Substitutions in a minibinder against a Thermotogae GIY-YIG domain-containing protein

The starting design was an 85-residue minibinder that lay across both a strand and a helix of its target, a GIY-YIG domain-containing protein from Thermotogae. All structures and binding outcomes described here were computed, not measured.

Target sequence: MAGLLSYNIYIMDYNKGDYIVLLFLREAAEVSSSKKKWHLESGYYLYVGSAMNSLTERVKRHLLEEKKKHWHIDFLREKAEVLAVLLLPAKTSNEEELSNLISNYCIAVPGFGASDCKTDSNLYRVGFGCIEKVFSSIVGKWRD

Starting design: MRRVRIRLASPEEAAELLARGAEVSSAEGSGVRLTLLRSEDDGLLYLYVEDDDPDDDAPPSPEDIIFILKDDEGEFVPFRLRRRR

The two are predicted to dock like this:
């Protein structure tokens, strides 16, 4: 039943690790939480996250359009469409390493998501010709 | 028309997109080439994946990289890229 499994991912042994959400913002928009505001240009964005309890449930939540908003990405999701998700199952989080890798190709949106993280942000603006370079760099790192 | 997605392309689709003037960018690493195409007709994105050594017979691994992309019906579905070794 392919349709019943569209959000159910076969992750053997453990259901945790890092993920990257590719989003498209059609029009420039202001994204606000209770404490912060960002003015975002139209275009493509990558959001980096980790889930150590349930990777599949976290990703399913990001794919849902209607939900109670808790994280900064939830407010962005109101205005942007999800294009793809990349899952990187792992026993421990590599979120900082991923963010550093992505920052080589993309422009960080300061202060988004990561209030006490060592990185500048969890959200990055990415150009069309850089999306596959990011994915290829991740594939190269994780596959070797 | 307002459709936004990234979908896995077959070899035939990739060739057709190129013939129709799609914007193209590629990157290669670890025996995998990823080609991103953006259709001139509708602006939709397509990902074409070429894997030198796909291990189609190997069971799924917790170290596999998983892309969640849309199928022809618009549903998000997993695509596994097997980890070497």
């Amino acid at each position: 039943m392919a349709g019943l499994l569209s959000y159910n991912i076969y992750i053997m042994d453990y259901n945790k690790g890092d993920y990257i959400v590719l989003l498209f913002l059609r029009e420039a928009a202001e994204v606000s939480s209770s404490k912060k505001k960002w003015h975002l240009e139209s275009g493509y964005y990558l959001y980096v996250g980790s889930a150590m309890n349930s990777l599949t449930e976290r990703v399913k939540r990001h794919l849902l359009e209607e939900k109670k908003k808790h994280w900064h990405i939830d407010f962005l999701r109101e205005k942007a469409e999800v294009l793809a998700v990349l899952l990187l199952p792992a026993k421990t989080s590599n979120e900082e390493e991923l963010s550093n890798l992505i920052s080589n190709y993309c422009i960080a949106v300061p202060g988004f998501g990561a209030s006490d993280c060592k990185t500048d942000s969890n959200l990055y603006r990415v150009g069309f010709g850089c999306i596959e370079k990011v994915f290829s760099s991740i594939v190269g790192k994780w596959r070797d | 028309m307002r459709r936004v997605r990234i979908r896995l392309a077959s070899p035939e689709e990739a060739a057709e997109l190129l013939a129709r003037g799609a914007e193209v960018s590629s990157a290669e690493g670890s025996g995998v080439r990823l080609t991103l195409l953006r259709s001139e007709d509708d602006g939709l994105l397509y990902l074409y994946v070429e894997d030198d050594d796909p291990d189609d017979d190997a069971p799924p691994s917790p170290e596999d990289i998983i892309f969640i992309l849309k199928d022809d019906e618009g549903e998000f579905v997993p695509f596994r890229l097997r980890r070497r070794r």

Binder I66 and I68 paired backbone to backbone with target L87 and V85. Binder V32, L34, L36 and F67 covered the target helix running from F128 to W142, with S25 hydrogen bonding near its start. Binder V4 and I6 lay near target L83, and the binder's arginine-rich tail ran past target R143. Each round made substitutions in the running best, at first the starting design, and was compared with it.

Round 1. R2Y changed a loop residue with no lasting target contact, and I66V shortened a strand residue that touched target I9 and L87. Predicted binding was preserved, and neither substitution was kept. Binder Y2 made a backbone hydrogen bond to target R26, while V66 lost target I9 but stayed paired with L87. Valine suits a strand, which may explain why it was tolerated.

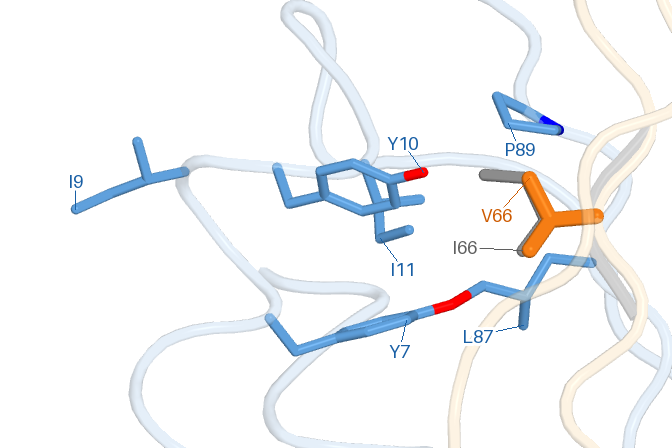
I66V is shown near target I9, I11 and L87, with the old side chain in gray, the new one in orange and target residues in blue. In every panel, a dashed line is a polar contact in that particular model; only those that persist from model to model count as bonds in the text.

Round 2. I65A trimmed a loop residue nestled among target L86, L88, V139 and W142, and I68T put a hydroxyl on a strand residue lying against target V85 and L87. The variant's modelled grip was far looser, and it was discarded. Binder A65 reached only target W142. Binder T68 kept its backbone pairing, but its side chain now hydrogen bonded to target Y7. Lost hydrophobic contact at either site, or both, was the likely cost.

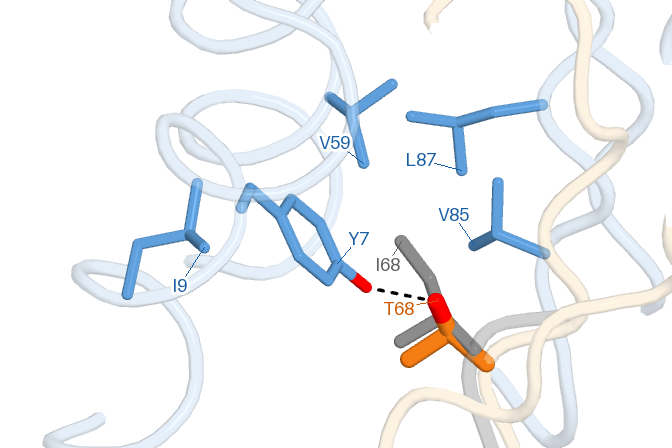
I68T is shown with target Y7, V85 and L87.

Round 3. S26T and A27L enlarged neighboring strand residues: the first had a backbone hydrogen bond to target E132, and the second sat against target E132 and K133. The predicted binding outlook was strongly negative, and both were dropped. Binder T26 only grazed target E132, L27 met target S136 instead, and binder S25 lost its bonds to target G129 and K133. The strand probably lay too close to the helix for this much added bulk.

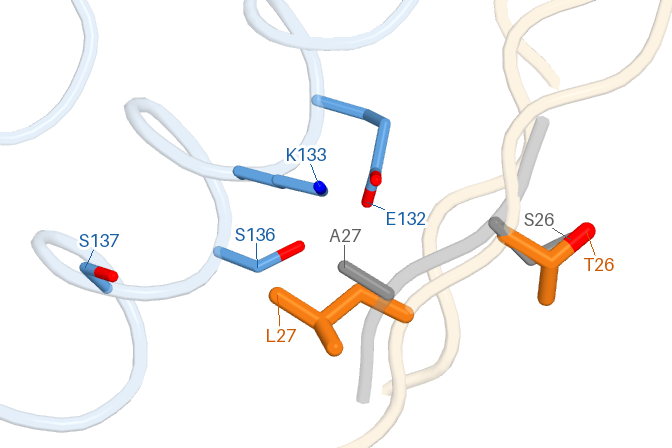
S26T and A27L are shown with target E132, K133 and S136.

Round 4. P62E replaced a loop proline resting on target M12, D13 and Y14, and F67L replaced a strand ring touching target L86, F135 and V139. Computed binding was about the same, so the running best stood. Binder E62 merely brushed target Y14 and P89, while L67 held target L86 and F135 but not V139. Leucine apparently supplied enough of the hydrophobic surface.

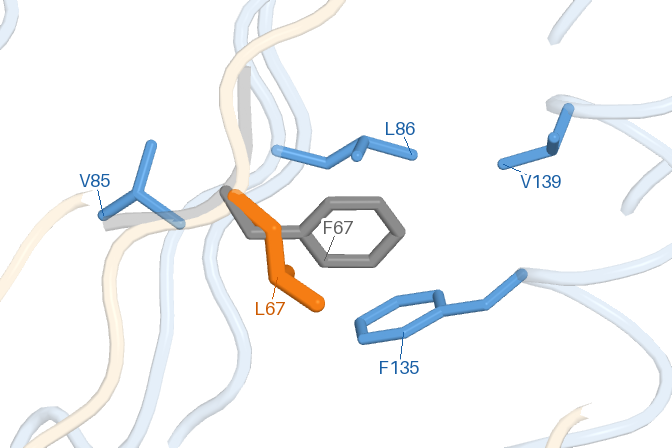
F67L is shown with target L86, F135 and V139.

Round 5. R5L altered a strand residue that skimmed target L83, and R80H altered one lying against target Y10. The predicted grip was no tighter or looser, and neither was retained. Binder L5 skimmed the same residue, and H80 had no consistent contact. Both arginines seemed peripheral to the interface.

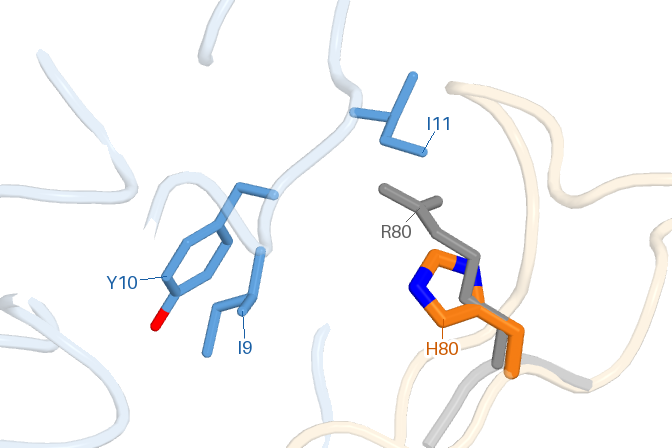
R80H is shown with target I9, Y10 and I11.

Round 6. S25P removed a strand serine hydrogen bonded to target G129, E132 and K133. R38S shortened a strand arginine that bonded to target Y44 and leaned on target F128. The computed outlook was negative, and the pair was set aside. Neither new residue held the target, and binder E23, S26 and A27 lost contacts too. Proline lacks a hydroxyl and fits strands poorly, and serine lacks arginine's reach, so either could have loosened this end of the interface.

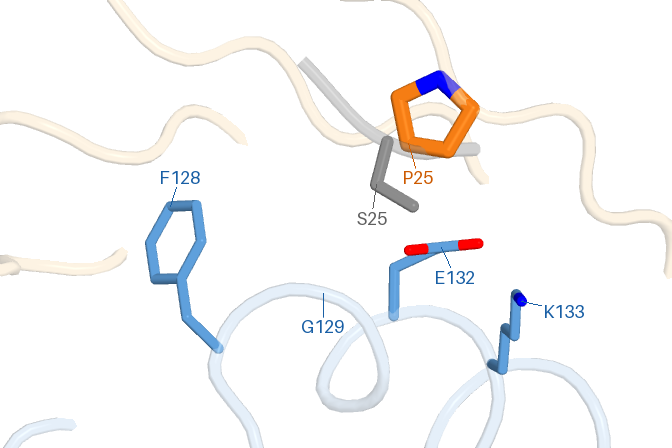
S25P is shown with target F128, G129, E132 and K133.

Round 7. R5I changed the residue skimming target L83, and E23F put a ring on a strand position that touched target F128. Predicted binding was impaired, and both were dropped. Binder I5 stayed marginal, while F23 made no lasting contact and binder V24 met target F128 instead. Binder S25 and S26 lost bonds to target K133 and E132, suggesting that the strand carrying F23 had shifted.

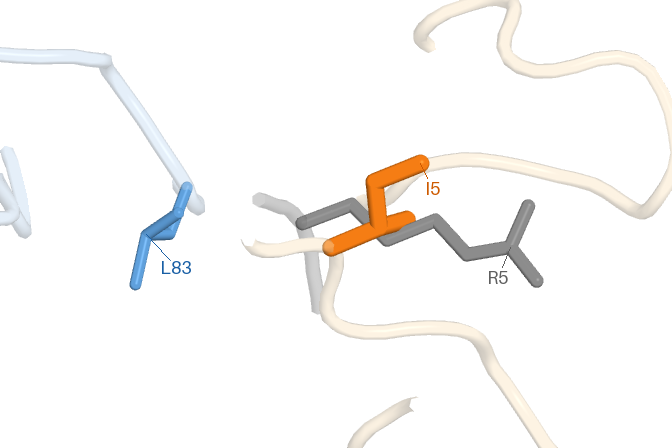
R5I is shown beside target L83.

Round 8. R3K alone exchanged a loop arginine that had no regular target contact. The modelled grip was essentially unchanged, and the arginine stayed. Binder K3 lay against target E81, but with the positive charge conserved, this edge contact apparently added little.

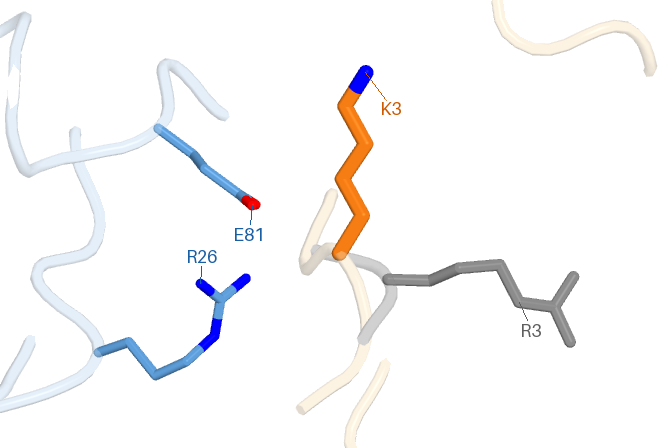
R3K is shown with target R26 and E81.

Round 9. R5A alone removed most of the side chain that skimmed target L83. The predicted outlook was neutral, and the running best did not change. Binder A5 still grazed that residue, although binder L36 and R83 lost contacts elsewhere. The long side chain at position 5 appeared dispensable.

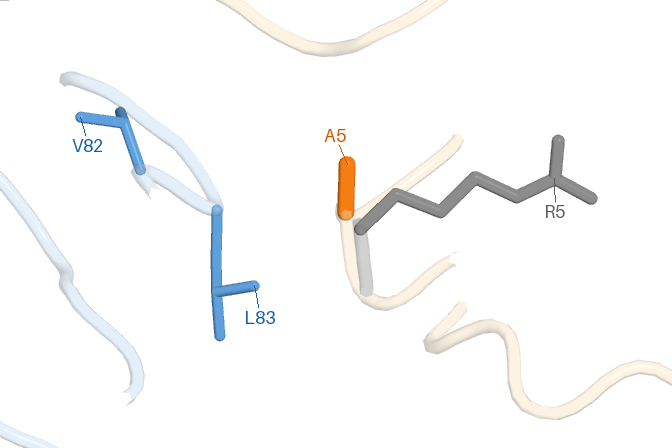
R5A is shown with target V82 and L83.

Round 10. V4L lengthened a loop residue touching target F24, E81 and L83, and G29A added a methyl to a strand residue just within reach of target S136. Predicted binding was improved, and this became the running best. Binder L4 lay against target F24 and made a backbone hydrogen bond to E81, while A29 made one to target S136. Glycine had formed that same bond in neutral rounds, so it was an unlikely explanation alone. Leucine may have fitted better, or alanine may have steadied the strand.

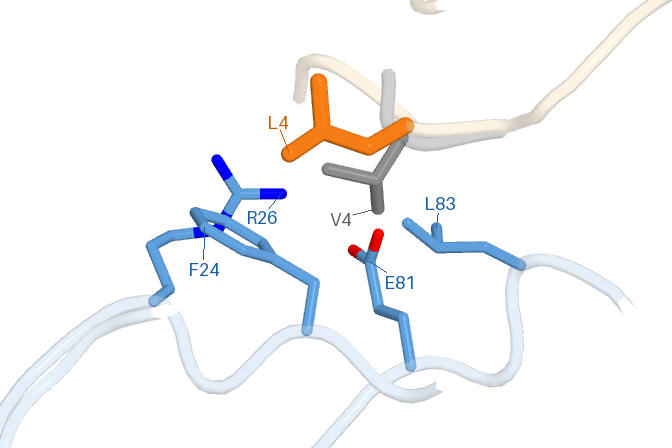
V4L is shown with target F24, R26, E81 and L83.

Round 11. L4Y enlarged the leucine contacting target F24 and E81, and E23F again replaced the glutamate beside target F128. The computed grip was looser, and neither was kept. Binder Y4 retained target F24 but lost the bond to E81. Binder F23 again failed to engage, and S26 again lost its bond to target E132. The repeat cast suspicion on E23F without clearing the tyrosine.

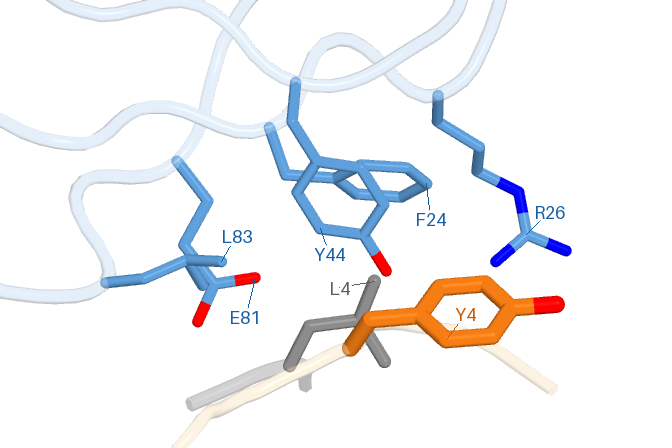
L4Y is shown with target F24, E81 and L83.

Round 12. R38V replaced the arginine contacting target Y44 and F128, and P78T replaced a strand proline lying against target Y7. The modelled outlook was negative, and the variant was discarded. Binder V38 kept target F128 but could not hydrogen bond to Y44, and T78 only brushed target L4. As in round 6, losing that bond accompanied a decline, though the second substitution could have contributed.

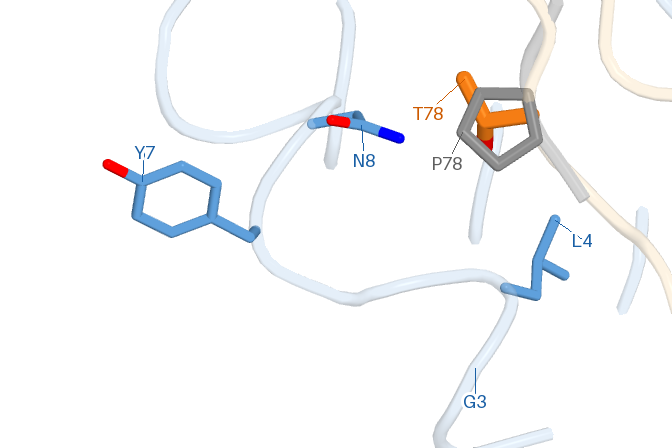
P78T is shown with target L4, Y7 and N8.

Round 13. R5P and I66P placed prolines in two strands, at residues that respectively skimmed target L83 and touched target I11 while pairing with L87. Computed binding was impaired, and both were dropped. Binder P5 remained marginal, and P66 lost target I11 but kept a backbone bond with L87. Proline cannot donate a backbone hydrogen bond, so it may have weakened either strand. Binder L4, I6 and R38 also lost contacts.

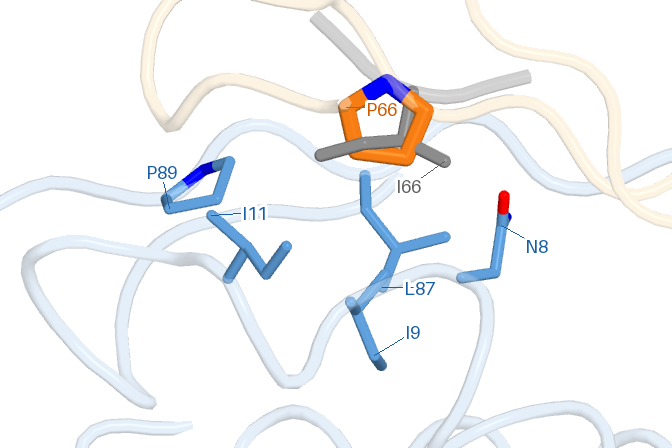
I66P is shown with target I9, I11 and L87.

Round 14. I6M alone changed a strand residue set against target L22, L83 and A84. The predicted grip was tighter, and M6 was carried forward. It touched target L22 and L83 but no longer A84, so the contacts did not explain the gain. A flexible, unbranched side chain may simply have fitted this hydrophobic patch more comfortably.

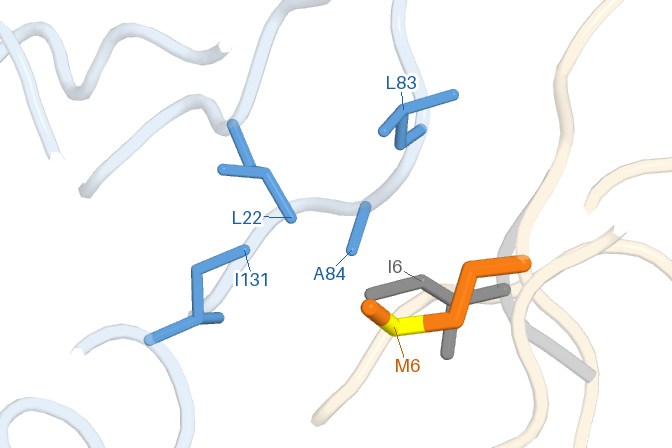
I6M is shown with target L22, L83, A84 and I131.

Round 15. R5A again shortened the residue skimming target L83, now together with P54A, in a loop with no stable target contact. The computed outlook was positive, and both joined the running best. Binder A5 still grazed target L83, and A54 just reached target R143. Binder E28 gained a backbone bond to target S136, and E63 met target Y14. Since R5A alone had been neutral in the starting design, a freer loop at position 54 was a plausible cause, but P54A was never tested alone.

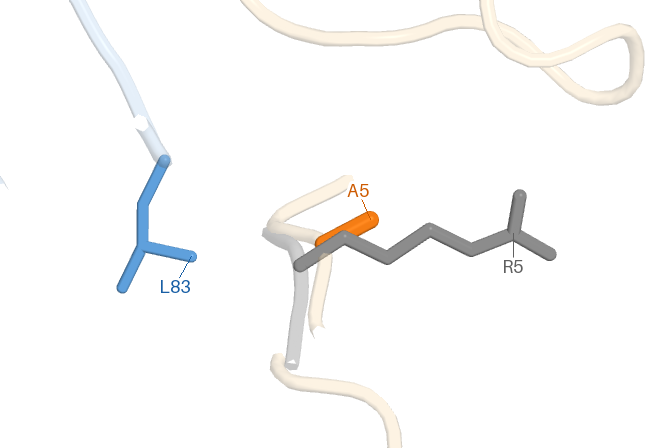
R5A is shown beside target L83.

Round 16. L34Y enlarged a strand residue seated against target F135 and S136. R84V replaced a tail arginine touching target D144 and the like-charged R143. Predicted binding was severely impaired, and neither was kept. Binder Y34 traded target F135 for V139, which binder V32 lost, and V84 had no lasting contact. The tyrosine probably crowded the helix face, and the tail's lost contacts may have added to the cost.

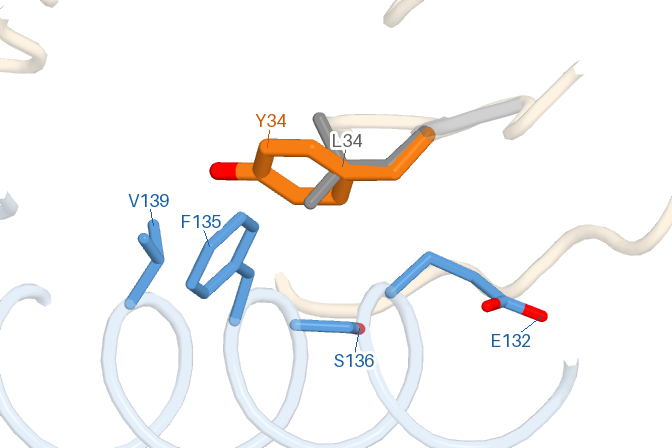
L34Y is shown with target F135, S136 and V139.

Round 17. L4V restored valine where leucine now touched target F24 and L83, and L45P changed a strand residue lying against target Y44 and F128. The modelled grip was much looser, and the variant was set aside. Binder V4 kept the same partners, while P45 lost target Y44. A proline disrupting the binder's sheet was the likelier cause, although reversing V4L may also have mattered.

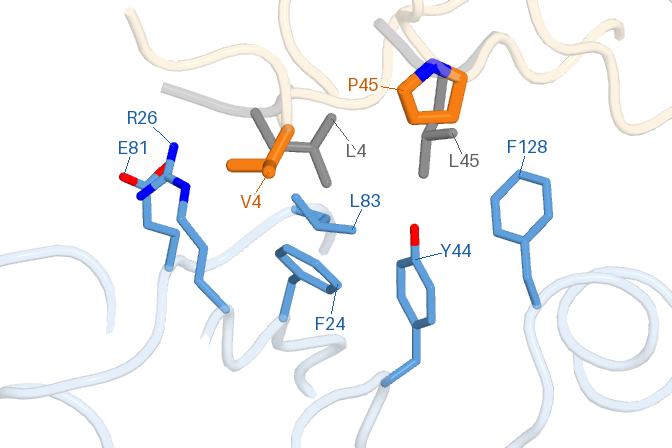
L4V and L45P are shown with target F24, Y44, L83 and F128.

Round 18. E75M changed a strand residue that brushed target L4, and R84V again replaced the arginine beside target R143 and D144. The predicted outlook was negative, and both were dropped. Binder M75 made no consistent contact, and V84 touched target R143 but not D144. Neither variant carrying R84V benefited from removing the like charge, perhaps because the acidic target D144 offset the repulsion.

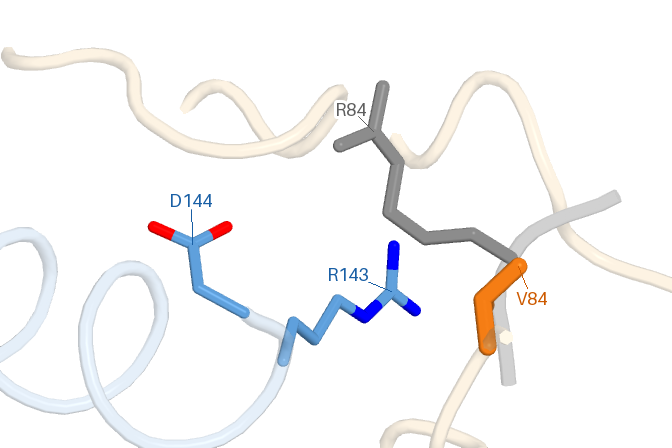
R84V is shown with target R143 and D144.

The best design overall came from round 15 and carried V4L, R5A, I6M, G29A and P54A. It was predicted to bind far better than the start, with a confidently modelled interface.

Final design: MRRLAMRLASPEEAAELLARGAEVSSAEASGVRLTLLRSEDDGLLYLYVEDDDADDDAPPSPEDIIFILKDDEGEFVPFRLRRRR

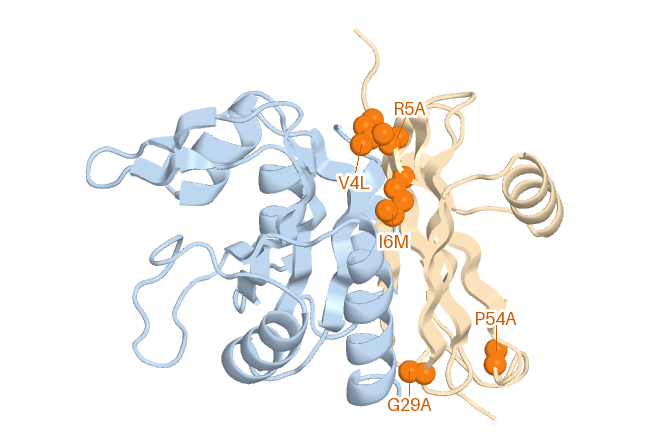
The final complex is shown with the target in pale blue, the binder in pale orange and side chains that differ from the start as orange spheres.

The predictions favored a hydrophobic center, with binder I66 and I68 paired along target L87 and V85, I65 reaching toward target V139 and W142, and V32, L34, L36 and F67 covering the helix. Valine at binder position 66 and leucine at 67 were tolerated. Toward target Y44 and F128 to K133, the better models kept binder E23, the small S25, S26 and A27, the hydrogen bonding R38 and the hydrophobic L45. Near target L22, F24 and L83, they favored leucine at binder position 4 and methionine at 6, while position 5 needed no long side chain.

The predictions argued against prolines introduced into strands, added bulk at binder positions 23, 26, 27 and 34, smaller or polar residues at 65 and 68, and valine in place of R84. Those warnings all came from paired substitutions, as did the support for L4, A29 and A54. Only I6M had a predicted benefit that was isolated.